The target is a DUF2240 family protein from a Thorarchaeota archaeon.

Target sequence: MNGRDMLLVLAHLFRMKGSQVTIESAIDFLSFNCRYGLPSEVRKLLSTALNNEMISREGNTIKAEFLFDKQHLPLNLSAALGDKVSFKGDVQPLR

Starting nanobody, numbered sequentially along the chain: QVQLVESGGGLVQAGGSLRLSCAASGSIASMIRMGWYRQAPGKQRELVAAITISGRTKYADSVKGRFTISRDNAKNTVYLQMNSLKPGDTAVYYCNLAQVSDDFRGDYWGQGTQVTVSS

Predicted complex (target, then binder):
Amino acid sequence: MNGRDMLLVLAHLFRMKGSQVTIESAIDFLSFNCRYGLPSEVRKLLSTALNNEMISREGNTIKAEFLFDKQHLPLNLSAALGDKVSFKGDVQPLR
Amino acid sequence: QVQLVESGGGLVQAGGSLRLSCAASGSIASMIRMGWYRQAPGKQRELVAAITISGRTKYADSVKGRFTISRDNAKNTVYLQMNSLKPGDTAVYYCNLAQVSDDFRGDYWGQGTQVTVSS
Repeated sequence: MNGRDMLLVLAHLFRMKGSQVTIESAIDFLSFNCRYGLPSEVRKLLSTALNNEMISREGNTIKAEFLFDKQHLPLNLSAALGDKVSFKGDVQPLR
Repeated sequence: QVQLVESGGGLVQAGGSLRLSCAASGSIASMIRMGWYRQAPGKQRELVAAITISGRTKYADSVKGRFTISRDNAKNTVYLQMNSLKPGDTAVYYCNLAQVSDDFRGDYWGQGTQVTVSS
């Protein structure tokens, strides 16, 4: 998954949940409501986003660090991504 | 394309103040932060101040309490208010913009603006 695809997934999350969301709510939305990937892969997405400064963390919440309202989401983002969210190697899941 | 236009540098006496501006334009929809770096002759470029989209700030220890970074979201412009200037603040100040790319992060730089603090 590249940085632009990750940005669009996060933009969908923050548009629906607001600019600040709990990690549990983010996983529930992205894994179970949207079915972008398994909870373990979504946690790797969040860890990668944090390491690349797309989000920031305070305790059990994450905050958007990009203009999520300015991103152009395709009508069917799931279809545009093709397969589910997945990460190579030993990317550590966000706890 | 990203364009960064700096202004506000110049010559000032020690104890004086300056305000730097940097206006960003072009393909900047994926911006995550803007900031200021500085480089004095014979030294490495160093972070001065940065501000994220959510308004979180970071400062070099040498400027804390004297410099304030701020952002005007409507104009895509970042400001650096520099108070109580010292001769050691003399440097070229560079605007920086970081944004999301396919390789996760790309950095962009202005051409720099000279700040000279005389004793």

All structures and outcomes here are computed predictions, and none has been tested by experiment.

The first mutant changes V to Y at position 100, in the binder's CDR3, where valine rests against the target's G3, L7 and M54. It behaves in the prediction as a severely compromised binder, and the starting design remains the running best. The model cannot settle on a reliable complex, so there are no new contacts to read. A phenol ring may simply be too large for the space valine fills.

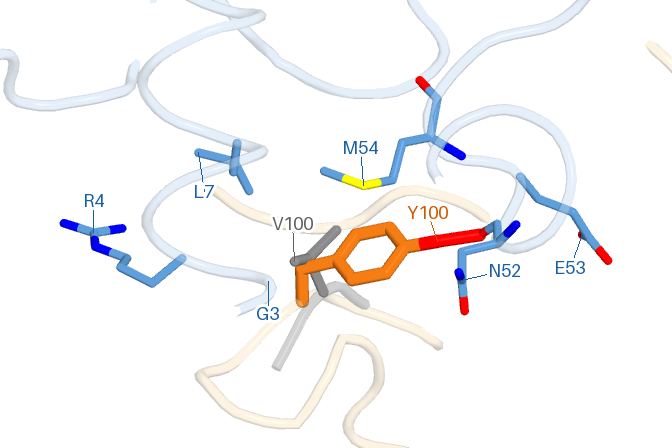
V to Y at position 100 near target G3, L7 and M54, with the old side chain gray, the new one orange and target residues blue. Each close-up shows one of several predicted models, with close polar atoms joined by dashes; only those that persist from model to model count as bonds in the text.

In CDR2, T52 lies against the target's E65 and hydrogen-bonds to it. With T to P at position 52, the binder is expected to bind less readily. Proline only grazes E65, while the binder's I53 loses target F66 and its R56 loses target S56. Removing the hydroxyl and constraining the backbone probably both unsettle the loop.

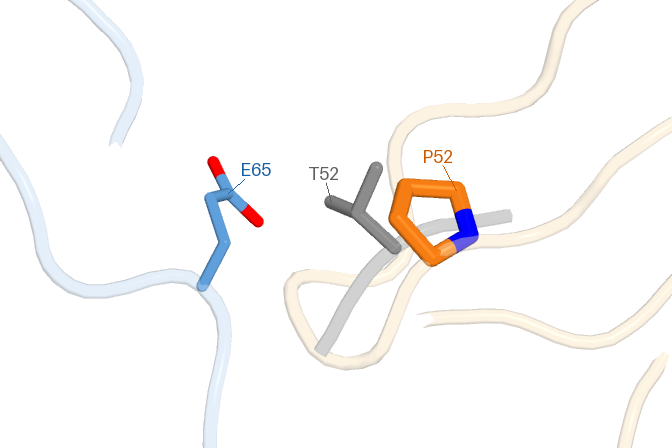
T to P at position 52, beside target E65.

The next mutant pairs two CDR3 substitutions, S to G at position 101 and G to E at position 106. S101 just brushes target G3 and R4, and G106 makes no lasting contact. The predicted outlook for binding is positive, and this mutant becomes the running best. The contacts do not explain why: the new residues engage no more than the old, and the binder's T52 and R56 actually lose some packing. Neither substitution can be credited alone.

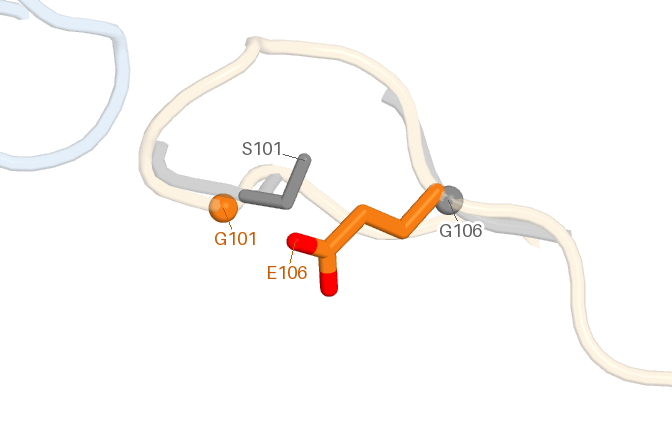
S to G at position 101 and G to E at position 106, with no target residue close enough to be drawn.

The binder's S54, in CDR2, leans on target K63 and hydrogen-bonds to E65 through its backbone and side chain. For S to P at position 54, the computed verdict is unfavorable. Proline lies against E65 without bonding to it and loses K63, although binder R56 gains a hydrogen bond to target S56. The likely cost is that proline has no backbone NH to donate.

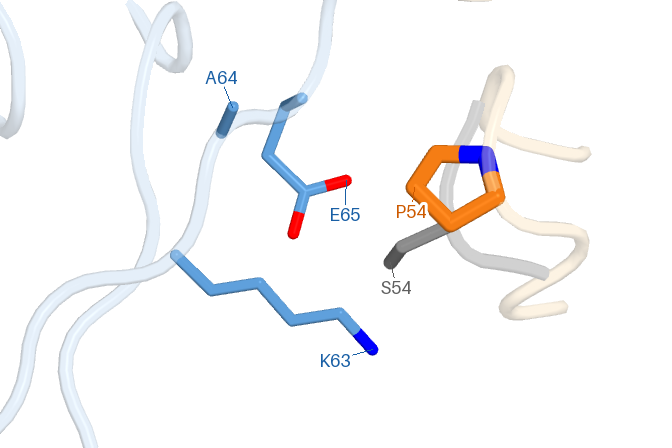
S to P at position 54, with target K63, A64 and E65.

In CDR1, I to D at position 32 replaces a side chain that sits against target E53. Computed against the running best, the outcome is strongly negative for binding. Aspartate holds no stable contact, and the salt bridge from binder R105 to E53 disappears. A new backbone hydrogen bond from binder S30 to target L67, and renewed contact between binder R56 and target S56, do not compensate. An acid is probably repelled by the nearby glutamate.

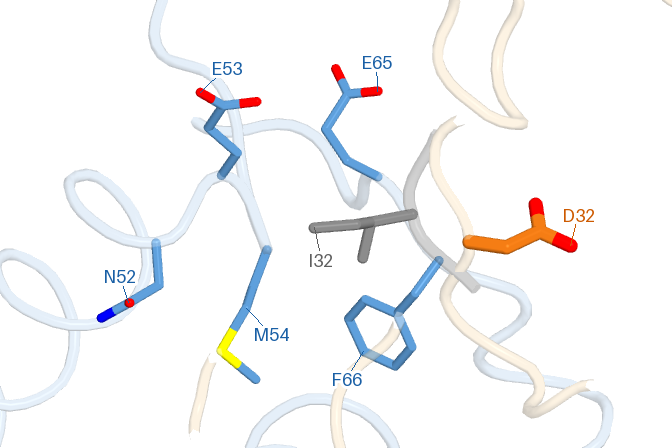
I to D at position 32, near target E53, M54 and E65.

I to V at position 53 shortens the CDR2 side chain that covers target E65, F66 and L67. This mutant is modelled as equivalent to the running best, which stays in place. Valine reaches the same residues, suggesting that a branched, nonpolar group serves here even when one carbon shorter.

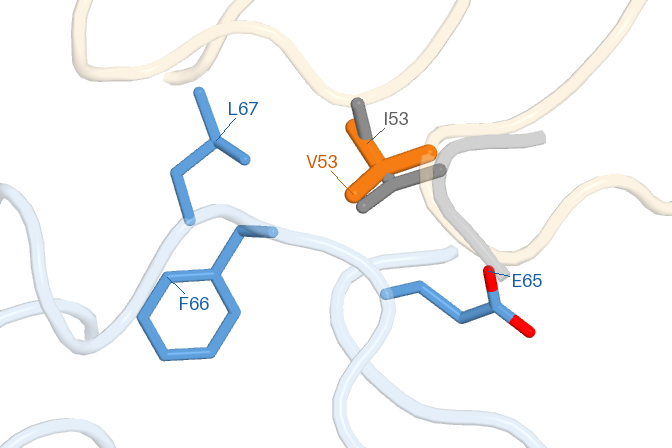
I to V at position 53, against target E65, F66 and L67.

Another mutant combines I to S at position 53 with F to L at position 104. Besides the hold of I53 on the target's E65 to L67 loop, this involves the broad CDR3 contact of F104 with target N2, G3, M6, T48, N52 and M54. The binder is now predicted to bind less readily. Serine retains only L67, leucine retains M6, T48 and N52, and binder S54 loses its backbone bond to E65. Both sites give up nonpolar surface, so either could be responsible.

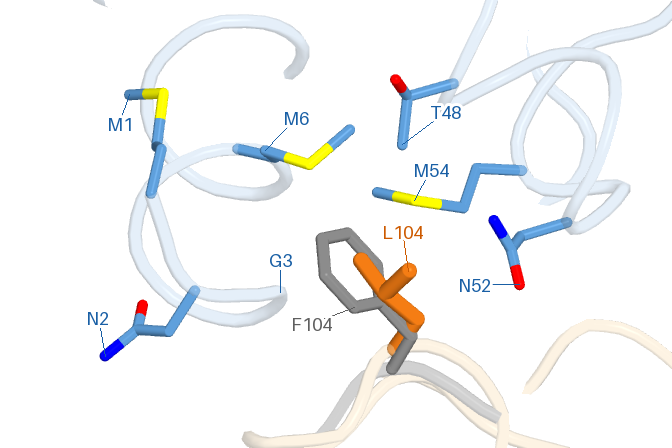
F to L at position 104, among target residues including M6, T48, N52 and M54.

S to I at position 30 comes together with I to A at position 53. In CDR1, S30 only skims target R4, L7 and Q71, whereas I53 lies firmly on the E65 to L67 loop. The predicted outlook is strongly negative. I30 now presses on L7 and Q71, but A53 keeps only F66, and the backbone bond from binder S54 to E65 is lost. That bond also vanished in the mutant with serine at 53, hinting that a larger side chain there steadies CDR2. Crowding at position 30 may contribute too.

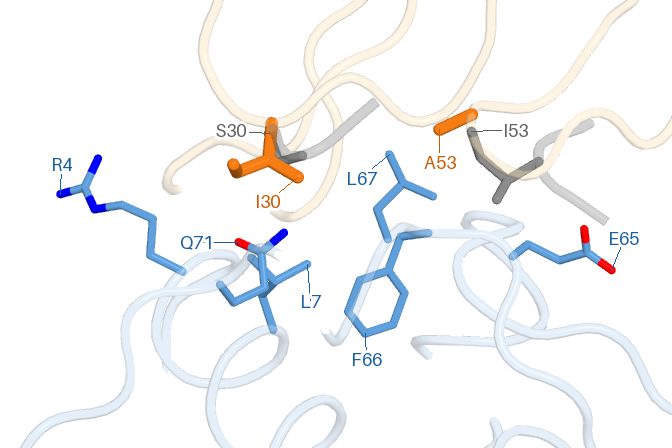
I to A at position 53 and S to I at position 30, with target R4, L7, E65, F66, L67 and Q71.

The binder's A29, in CDR1, hydrogen-bonds to target Q71 through its backbone. For A to L at position 29, the modelled verdict is neutral, and the substitution is not kept. Leucine preserves the bond and adds no contact, as one might expect where the main chain does the work.

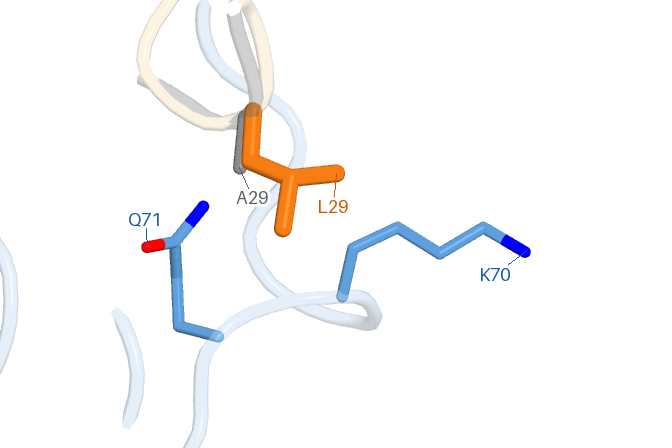
A to L at position 29, near target K70 and Q71.

S to W at position 30 puts the largest side chain where serine lightly touches target R4, L7 and Q71. Relative to the running best, the computed outcome is sharply negative. Tryptophan does settle against L7, L8 and Q71, so the contacts alone do not account for the result. The ring may strain the fit at a site with little room.

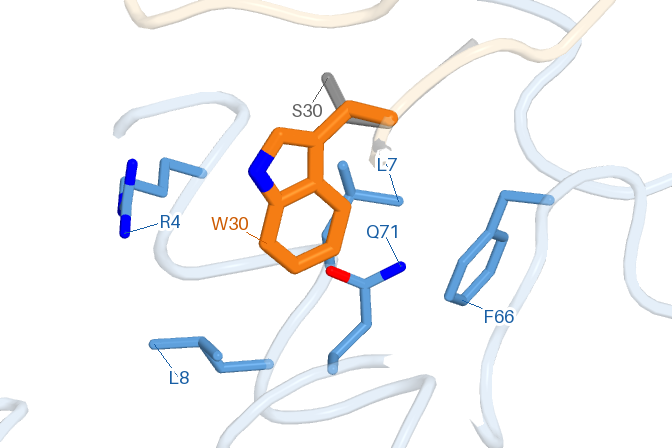
S to W at position 30, with target R4, L7, L8, F66 and Q71.

H is the next residue tried in CDR3: V to H at position 100, where valine meets target G3, L7 and M54. The mutant is predicted to be a badly compromised binder. Histidine keeps L7 and M54 but loses G3, and over in CDR2, S54 loses its backbone bond to target E65. Like tyrosine, it brings a flat ring with polar atoms to a site that seems to prefer aliphatic carbon.

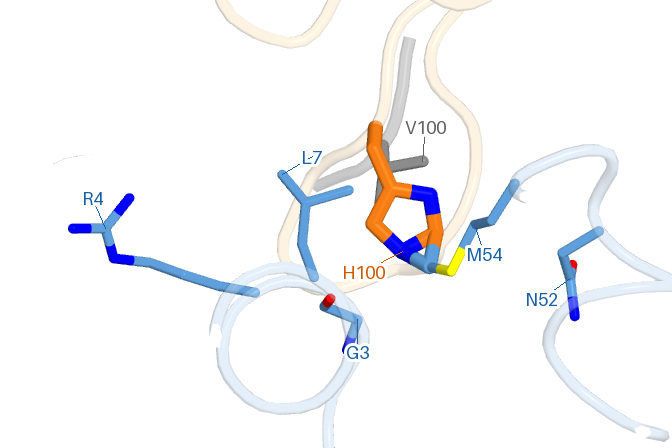
V to H at position 100, near target G3, L7 and M54.

S to T at position 30 is paired with D to Y at position 102. S30 has only glancing contacts, and D102, in CDR3, forms a backbone-to-backbone hydrogen bond with target G3. The binder is expected to bind as before, so neither substitution is adopted. Threonine meets L7, and tyrosine keeps the G3 bond while lying against N2 and R4. Binder R56, however, loses a salt bridge to target E65. Small gains and losses may cancel.

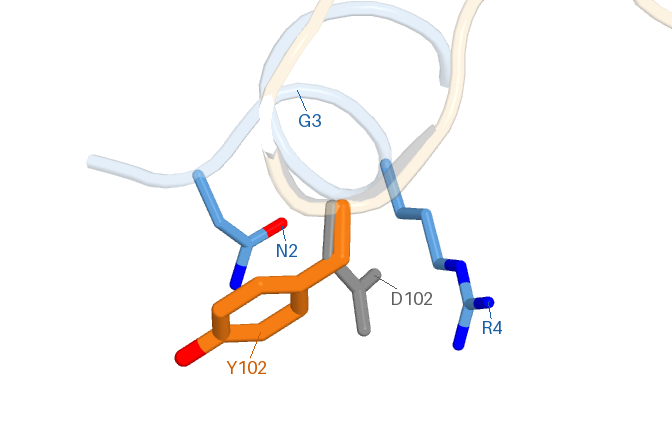
D to Y at position 102, with target N2, G3 and R4.

V to I at position 100 adds one carbon to the side chain facing target G3, L7 and M54. The computed outlook is positive, and this mutant becomes the running best, retaining G101 and E106. Isoleucine touches the same residues as valine. It probably fills the space more completely while preserving the branched, nonpolar character that tyrosine and histidine lack.

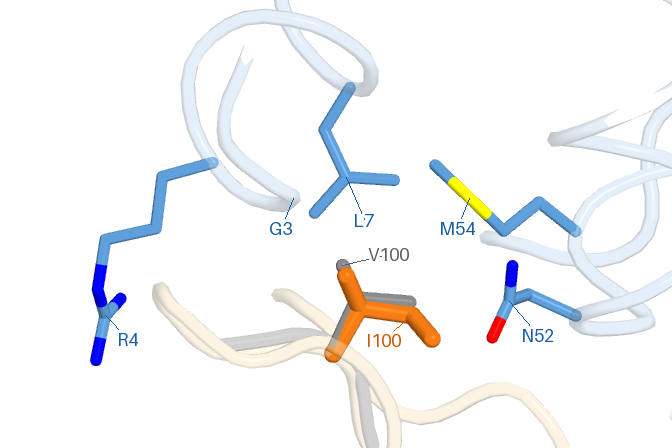
V to I at position 100, against target G3, L7 and M54.

T to V at position 52 and S to D at position 54 remove the CDR2 hydroxyls that bond to target E65; S54 also rests on K63. The predicted verdict is very unfavorable. Valine scarcely reaches E65, and aspartate forms a salt bridge with K63 but sits close to the like charge of E65. Binder I53 loses E65 and F66, and F104 loses target M54. Lost hydrogen bonds and repulsion plausibly outweigh the new bridge, though the two substitutions cannot be separated.

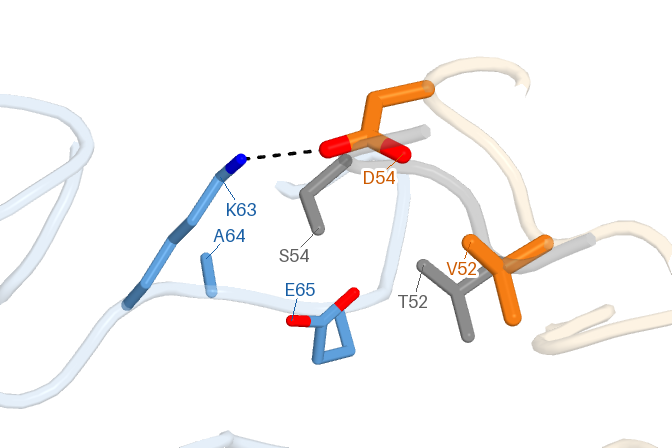
S to D at position 54 and T to V at position 52, with target K63, A64 and E65.

The following mutant carries S to D at position 30 and D to W at position 102. In the running best, S30 grazes target L7 and Q71, while D102 bonds to the G3 backbone and lies against R4 in a salt bridge. The computed outcome is strongly negative for binding. Tryptophan keeps the G3 bond and meets N2 but gives up R4, and D30 brings a charge against the nonpolar L7. Either change could carry the penalty.

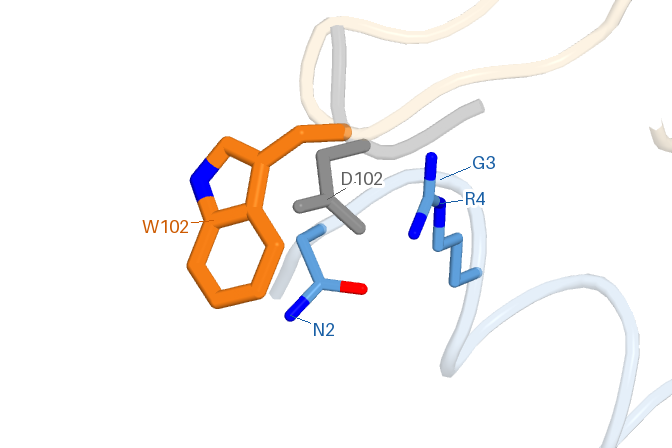
D to W at position 102, with target N2, G3 and R4.

I to S at position 32 and I to T at position 100 make two nonpolar residues smaller and more polar, the first on target E53 and the second on G3, L7 and M54. The mutant is modelled as a heavily compromised binder. Serine only brushes E53 and E65, and threonine keeps its neighbors but offers them a hydroxyl. Binder R33 gains packing on E53, while D102 loses packing on target R4. Reduced hydrophobic burial at either site is a reasonable explanation.

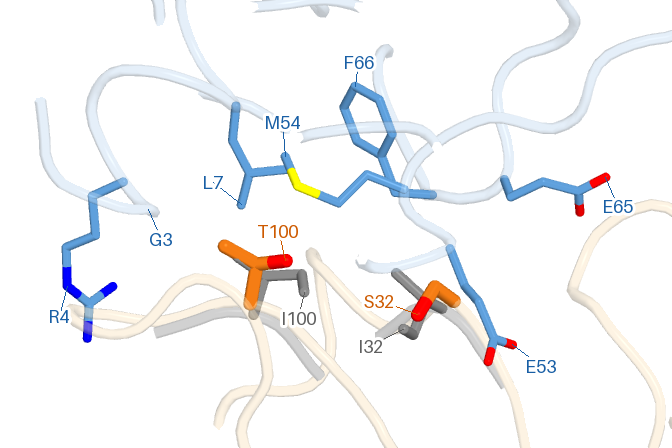
I to T at position 100 and I to S at position 32, with target residues including L7, E53, M54 and E65.

In CDR2, S to G at position 54 accompanies R to I at position 56. S54 engages target K63 and E65, whereas R56 here only skirts target S56, E58 and E65. The binder is predicted to bind as before, and the running best stands. Glycine hydrogen-bonds to K63 and E65 through its backbone, and isoleucine remains peripheral. Set beside the proline result, this suggests that the backbone at 54 matters more than the hydroxyl.

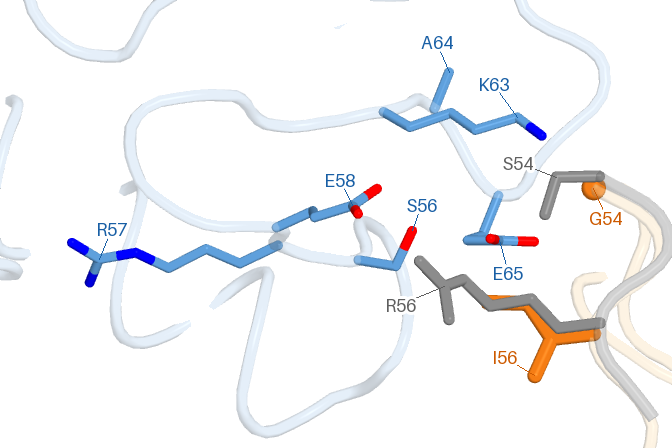
S to G at position 54 and R to I at position 56, with target residues including S56, E58, K63 and E65.

T to Y at position 52 and F to R at position 104 alter a hydrogen-bond partner of target E65 and the ring spanning target N2, G3, M6, T48, N52 and M54. The modelled outlook is negative. Tyrosine lies on E53 and E65 but bonds to E53 instead, and arginine reaches the backbone of M1 while losing N2 and M54. Binder R105 gains a hold on target N52, but binder S54 loses K63 and its backbone bond to E65, and D102 loses packing on R4. The new polar contacts appear to be a poor trade, with neither substitution isolated.

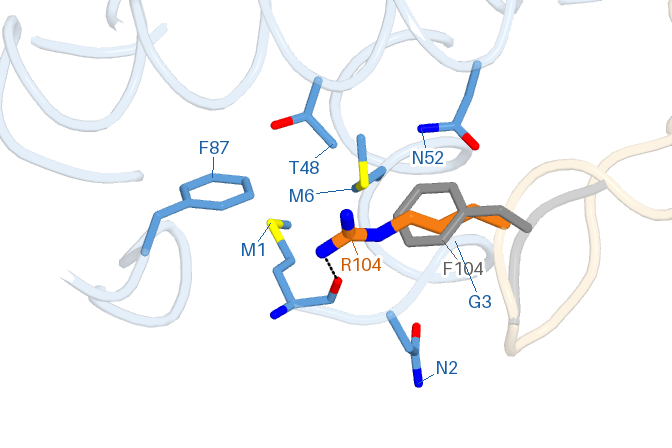
F to R at position 104, with target residues including M1, G3, M6, T48 and N52.

I to V at position 53 returns, now alongside I100, at the site covering target E65, F66 and L67. The predicted verdict is neutral, and isoleucine stays. Valine keeps E65 and F66 but falls short of L67 this time, apparently at little cost.

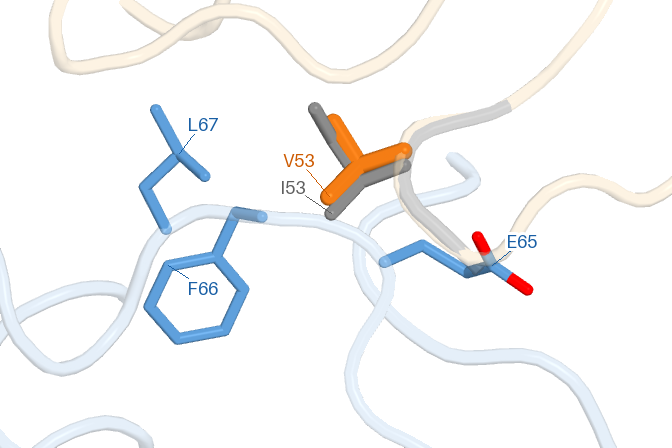
I to V at position 53, near target E65, F66 and L67.

The best design overall carries V to I at position 100, S to G at position 101 and G to E at position 106. It is predicted to bind far better than the starting nanobody, with a confidently modelled interface.

Final sequence: QVQLVESGGGLVQAGGSLRLSCAASGSIASMIRMGWYRQAPGKQRELVAAITISGRTKYADSVKGRFTISRDNAKNTVYLQMNSLKPGDTAVYYCNLAQIGDDFREDYWGQGTQVTVSS

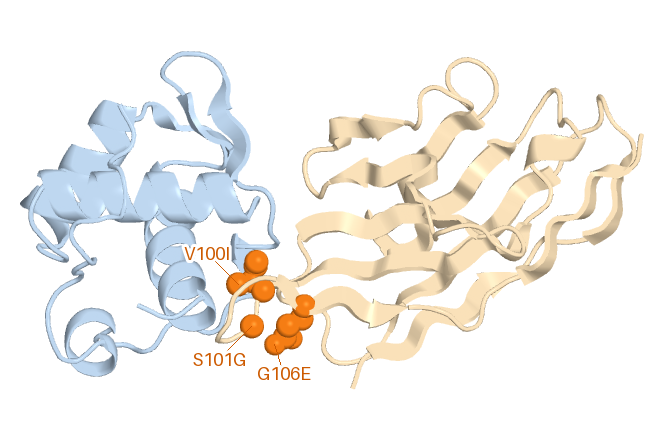
The final complex, with the target pale blue, the binder pale orange and the side chains that differ from the start as orange spheres.

The predictions favor a binder that covers the target's G3, L7 and M54 with a branched aliphatic residue at position 100, isoleucine ahead of valine. The best design extends that cover with F104, although its replacements were only tried in pairs, and secures G3 and R4 with D102. G101 and E106 are favored together, for reasons the contacts do not reveal.

Around the target's acidic residues, the favored arrangement combines hydrogen bonding with nonpolar packing. Binder T52 and a backbone free to donate at position 54 engage E65, and isoleucine or valine at 53 covers the adjoining loop. I32 rests on target E53, with binder R33 and R105 supplying opposite charge. Position 29 appears tolerant, while position 30 does best when small and uncharged.

The predictions disfavor polar rings at position 100, tryptophan at 30, proline at 52 or 54, and an acid at 32. Paired substitutions also caution against an acid at 54, and against serine or alanine at 53.